Side-chain changes in a nanobody designed against ATG12

The starting design is a 117-residue nanobody (VHH) modelled against the ubiquitin-like autophagy protein ATG12.

Target sequence: MSLSTEHNSATNSEQENQPDKVILLLKAAGNAPVMKKMKWSVSRKQKIHWVVDFIRKYISCAPSESLFLYVNQCFAPAMDAEIGSLYDCFSVEGKLILHYCKTQAWG

Starting nanobody: EVQLVESGGGLVQPGRSLTLSCAASGSISSDDIMGWYRQAPGKQRELVAAIMEDAEGYADSVKGRFTISRDNAKNSIYLQMNSLRPEDTALYYCARTYSYRPEIKYWGQGTQVTVSS

Numbering is sequential along each chain and follows no antibody scheme. All structures and outcomes here are computed, and none has been checked by experiment.

The nanobody covers a target strand and a neighbouring helix. In CDR1, Ile33 rests against target Phe54, Lys57 and Tyr58. CDR2 sets Ala50, Met52 and Ala55 on a hydrophobic patch formed by target Trp40, Val42, Trp50 and Phe54, while its backbone pairs with target Lys39 and Ser41. CDR3 lies over the end of the helix and the loop beyond. From the framework, Leu47 meets target Met38, Trp40 and Tyr58, and Glu46 forms a salt bridge with target Lys36. Each step mutates the running best, which is initially this design.

1. Ala55 to Gly, in CDR2, is expected to reduce affinity. The alanine methyl sits against target Val42 and Trp50, and without it the model finds no reliable placement for the nanobody. Lost packing and a more flexible loop are both plausible causes. Alanine stays.

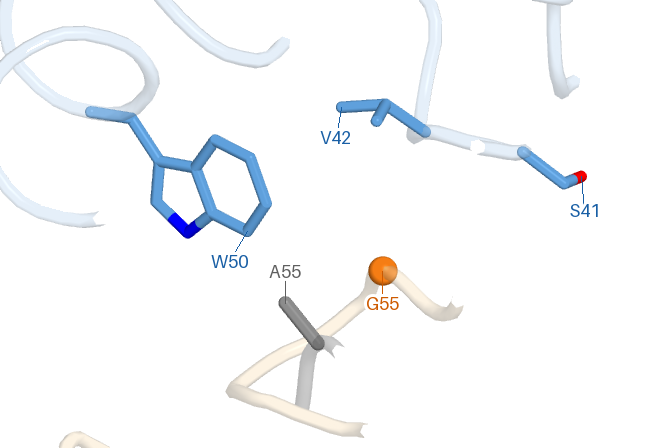
Ala55 to Gly beside target Ser41, Val42 and Trp50, with the old side chain gray, the new one orange and target residues blue. The close-ups each come from a single predicted structure, whose polar contacts are dashed; a bond that most other predictions lack is treated as absent in the text.

2. Ile33 to Trp, Ala55 to Asn, Glu56 to Phe and Glu103 to Val together make binding less likely, by the model. Phenylalanine cannot keep Glu56's salt bridge to target Lys21, tryptophan may crowd the helix, and asparagine brings a polar group to a hydrophobic spot. The pose is uncertain, so these are inferences from the old contacts. The set is dropped.

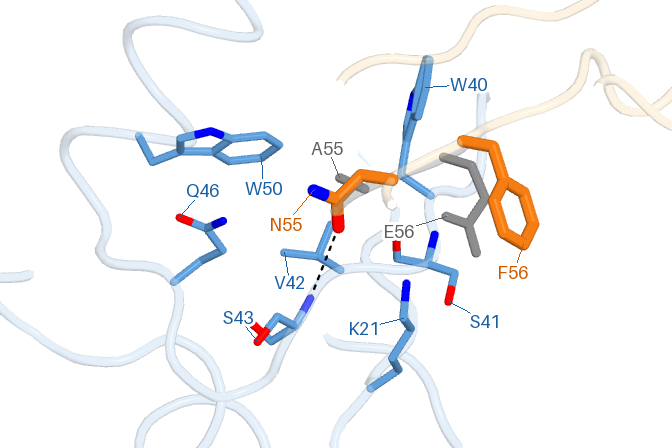
Ala55 to Asn and Glu56 to Phe near target Lys21, Ser41, Val42 and Trp50.

3. A large loss of affinity is predicted for Asp54 to Leu, Glu56 to Ser, Thr97 to Trp and Lys105 to Ser. Two acids disappear near target Lys21, a bulky ring replaces the threonine against target Lys57, and serine may be too short for Lys105's hydrogen bond to the target Tyr58 backbone. No dependable structure shows which matters, and none is kept.

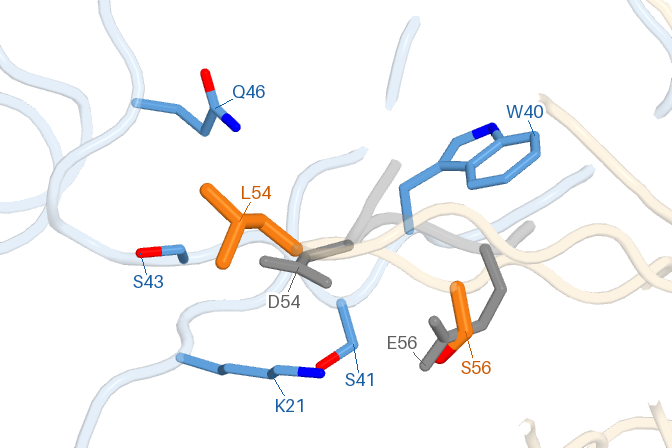
Glu56 to Ser and Asp54 to Leu near target Lys21, Ser41 and Ser43.

4. With Ser99 to Met, in CDR3, the model rates binding less likely. Serine only grazes target Lys57 and the variant cannot be placed with confidence, so the contacts do not explain the loss. Serine remains.

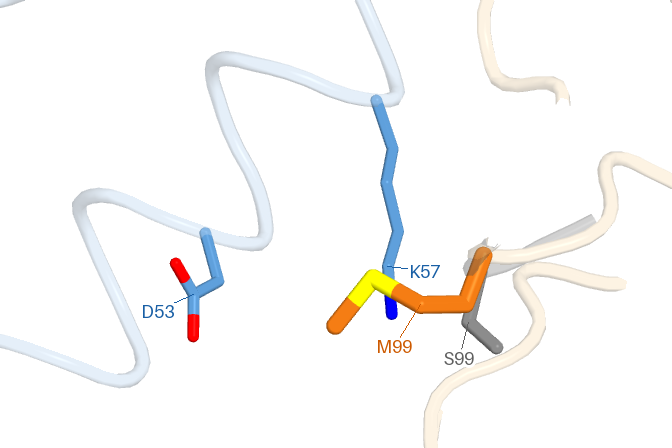
Ser99 to Met beside target Asp53 and Lys57.

5. Glu53 to Val, Asp54 to Glu, Ala55 to Gly and Tyr58 to Phe, all in CDR2, are expected to reduce affinity sharply. Valine cannot make Glu53's hydrogen bond to target Trp50, and the glycine is already unfavorable alone. The other mutations are not isolated and the pose is unreliable. The starting design holds.

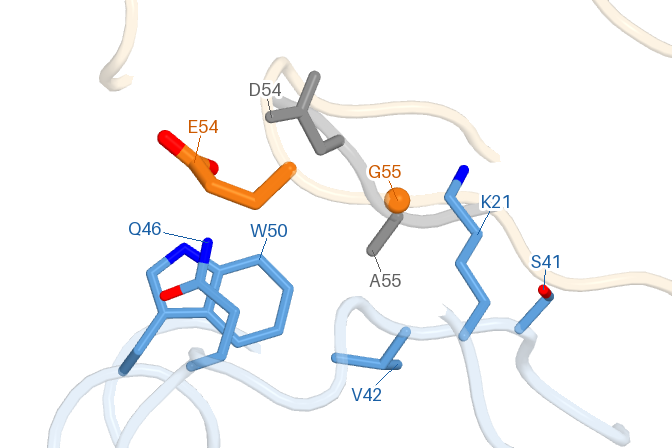
Asp54 to Glu and Ala55 to Gly, overlaid on the earlier pose, with target Lys21, Val42 and Trp50.

6. Combining Ile33 to Leu, Ala55 to Gly, Glu56 to Pro and Lys105 to Arg leaves the nanobody far less likely to bind, by the model. The Glu56 backbone hydrogen-bonds to target Ser41, and proline, which lacks an amide hydrogen, may disrupt that pairing. The Ala55 methyl is also missing again. No trustworthy pose emerges, and the set is discarded.

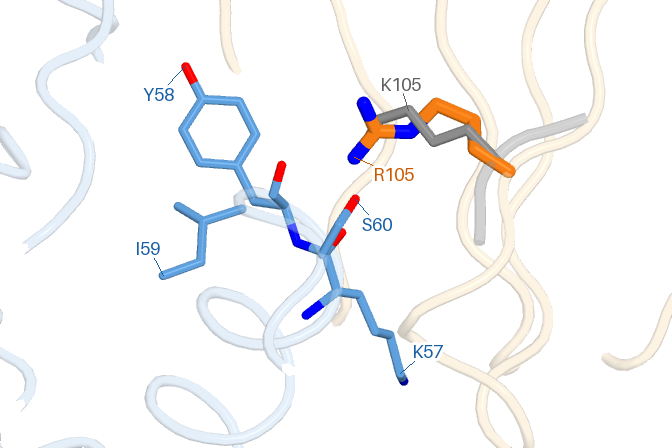
Lys105 to Arg, overlaid on the earlier pose, with target Lys57, Tyr58 and Ser60.

7. Ile33 to Leu, Glu56 to Thr, Tyr98 to Val and Glu103 to Leu are expected to enhance affinity greatly, and this becomes the running best. Leu33 keeps isoleucine's three helix partners. Thr56 gives up the salt bridge but retains the backbone bond to target Ser41, which may suit threonine's preference for strands. Leu103 lies on target Arg56, Lys57 and Ser60, whereas glutamate met Ala62 and Pro63. Position 98 has no consistent contact before or after. Binder Glu53 gains a hydrogen bond to target Gln46 and binder Asp54 settles against target Lys21, while binder Tyr58, Pro102 and Lys105 each lose a contact. No single mutation can take the credit.

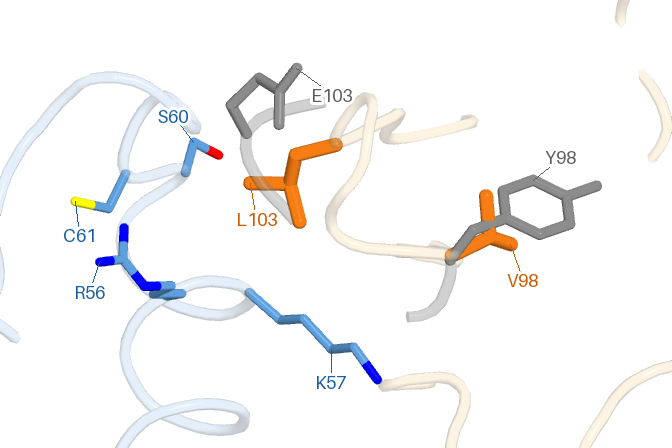
Glu103 to Leu and Tyr98 to Val, with the old binder overlaid on the new pose, near target Arg56, Lys57 and Ser60.

8. Predicted affinity falls with Met52 to Leu, in CDR2. Both side chains touch target Trp50 and Phe54, but only methionine also reaches Lys57 in this background. Some contacts return elsewhere, yet the longer, unbranched chain seems the better fit for this aromatic surface, and it is retained.

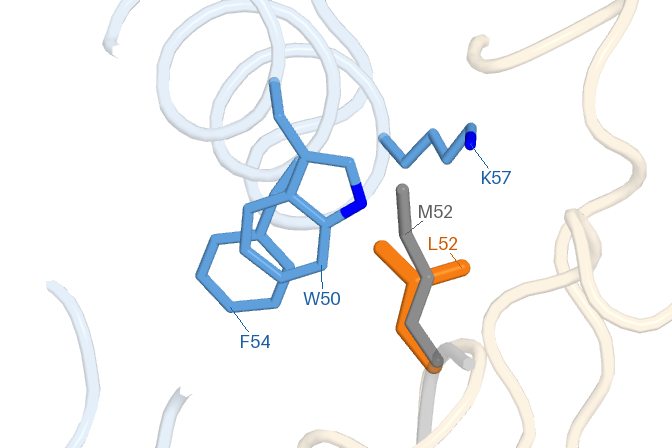
Met52 to Leu beside target Trp50, Phe54 and Lys57.

9. Ala50 to Gly, Ala55 to Arg, Gly57 to Ala and Tyr100 to Arg make binding much less likely, by the model. Position 50 loses its methyl against target Trp40, and a long, charged arginine probably fits poorly where Ala55 meets target Val42 and Trp50. Without a credible pose, the blame cannot be divided. The step 7 design stands.

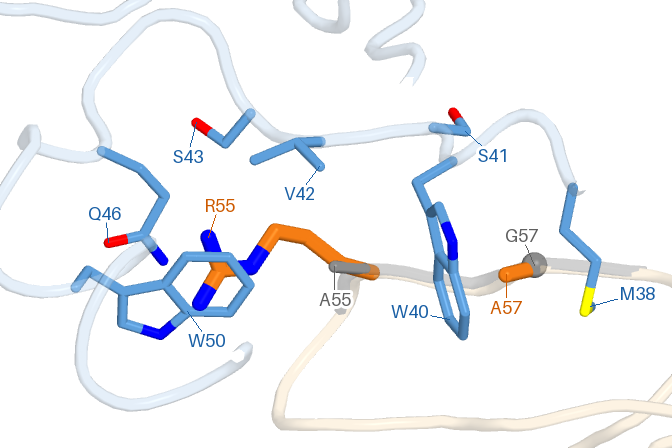
Ala55 to Arg and Gly57 to Ala, overlaid on the earlier pose, with target Trp40, Val42 and Trp50.

10. Leu103 to Glu, which restores the starting CDR3 residue, is expected to enhance affinity and gives the new running best. Glutamate leaves target Arg56, Lys57 and Ser60 and rests on Ala62. Binder Pro102 now lies against target Arg56 and Lys57, and binder Ser99 hydrogen-bonds to that lysine. Glu103 forms no salt bridge, so the benefit may come from letting its neighbours seat on the helix, perhaps helped by general attraction to this basic patch.

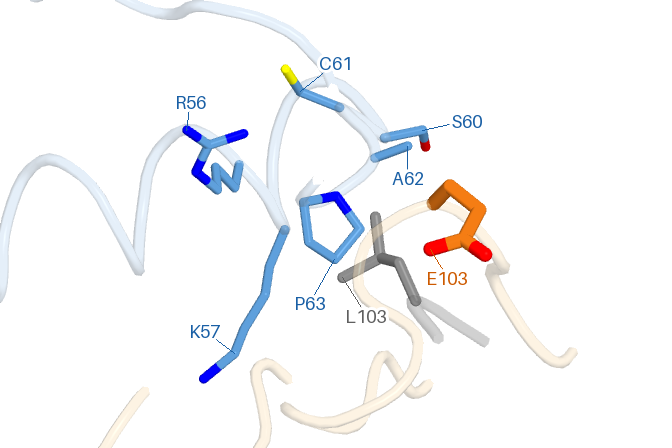
Leu103 to Glu near target Arg56, Lys57, Ser60 and Ala62.

11. The model makes binding less likely after Glu53 to Gly, Ala55 to Gly, Thr56 to Glu and Val98 to Ile. Position 53 loses its hydrogen bonds to target Gln46 and Trp50, and Gly55 only skims the patch that alanine covered. Contacts at positions 56 and 98 are unchanged, making the glycines the likelier culprits. Binder Asp54 also moves from target Lys21 to Ser43. Nothing carries forward.

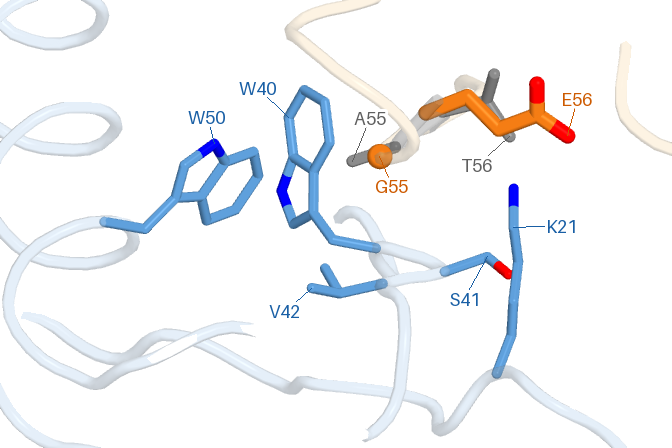
Thr56 to Glu and Ala55 to Gly near target Lys21, Ser41, Val42 and Trp50.

12. Glu103 to Met is expected to reduce affinity. Methionine spreads over target Arg56, Lys57, Ser60 and Cys61, but the Ser99 hydrogen bond disappears, as does Pro102's contact with target Arg56. As with leucine, a hydrophobic residue here appears to compete with its own loop for the helix. Glutamate stays.

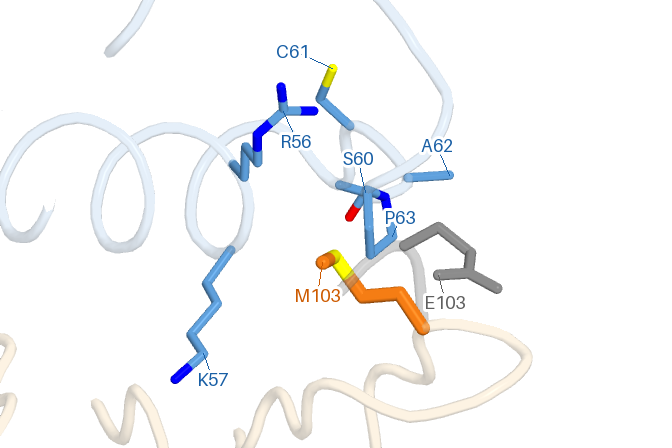
Glu103 to Met near target Arg56, Lys57, Ser60 and Cys61.

13. For Thr97 to Glu, in CDR3, the prediction is a steep drop in affinity. Threonine nestles against target Lys57, whereas glutamate makes no salt bridge with it and merely brushes target Tyr58. Binder Leu47, Asp54 and Pro102 lose contacts too. A compact fit seems to matter more here than opposite charge, and threonine is kept.

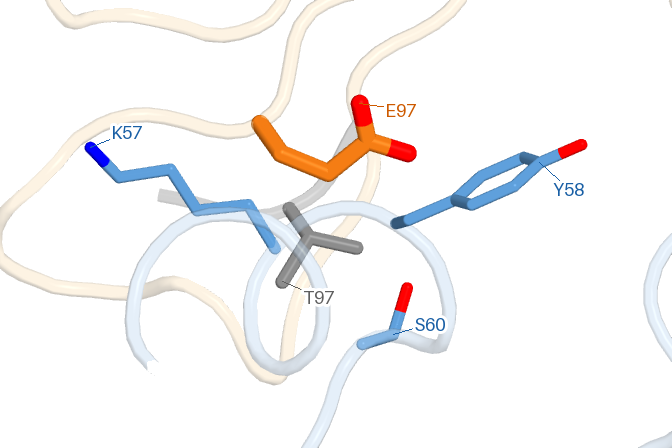
Thr97 to Glu beside target Lys57, Tyr58 and Ser60.

14. Leu33 to Glu, in CDR1, leaves the design far less likely to bind, by the model. Leucine covers target Phe54, Lys57 and Tyr58, while the variant has no convincing pose. Burying a carboxylate against two aromatic rings probably costs more than the nearby lysine can repay. Leucine remains.

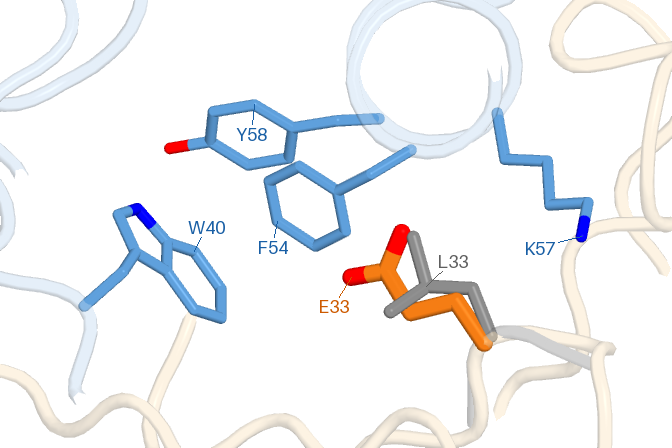
Leu33 to Glu, overlaid on the earlier pose, with target Phe54, Lys57 and Tyr58.

15. Pro102 to Gly, in CDR3, is expected to reduce affinity greatly. The proline ring touches target Arg56, Lys57 and Pro63, while glycine has only a glancing contact with Cys61. Proline likely supplies both packing surface and loop rigidity, and it stays.

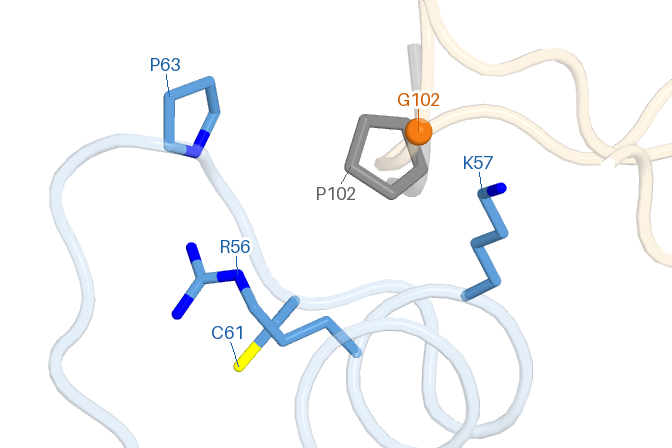
Pro102 to Gly near target Arg56, Lys57, Cys61 and Pro63.

16. Thr56 to Leu, Tyr58 to Trp, Thr97 to Gln and Pro102 to Trp bring a large predicted loss of affinity. The pose shifts. Leu56 keeps its backbone bond, Trp58 lies along target Lys39 to Ser41, and Gln97 hydrogen-bonds to target Ser60 and the Lys57 backbone. However, Trp102 leaves the helix for the following loop, and binder Leu47, Ser99 and Glu103 lose contacts. The added bulk may unseat CDR3, though no mutation is isolated. The set is rejected.

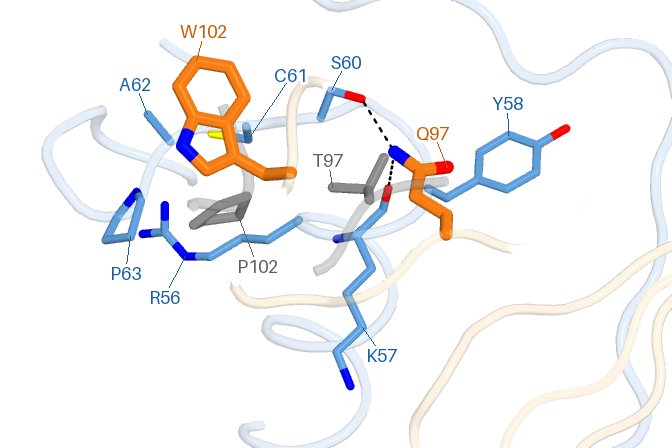
Pro102 to Trp and Thr97 to Gln near target Lys57, Ser60, Ala62 and Pro63.

The best design overall comes from step 10 and differs from the start by Ile33 to Leu, Glu56 to Thr and Tyr98 to Val. Its interface is modelled with confidence, and it is predicted to be far more likely to bind than the start.

Final nanobody: EVQLVESGGGLVQPGRSLTLSCAASGSISSDDLMGWYRQAPGKQRELVAAIMEDATGYADSVKGRFTISRDNAKNSIYLQMNSLRPEDTALYYCARTVSYRPEIKYWGQGTQVTVSS

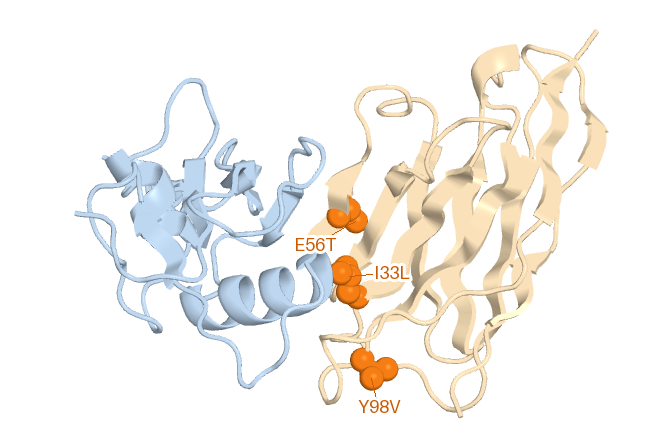
The final complex, with ATG12 pale blue, the nanobody pale orange and side chains that differ from the start as orange spheres.

Against ATG12, the predictions favor nonpolar side chains on the aromatic patch: leucine at binder position 33, methionine at 52 and alanine at 55, supported by Leu47 and Ala50. At the edge, they favor a design in which Glu53 hydrogen-bonds to target Gln46 and Trp50 and the Thr56 backbone pairs with target Ser41. Around target Lys57, they prefer compact Thr97, Ser99 and Pro102, with glutamate over a hydrophobic residue at 103. They disfavor glycine at 55 or 102 and glutamate at 33 or 97, along with bulky replacements that add contacts of their own while drawing CDR3 off the helix.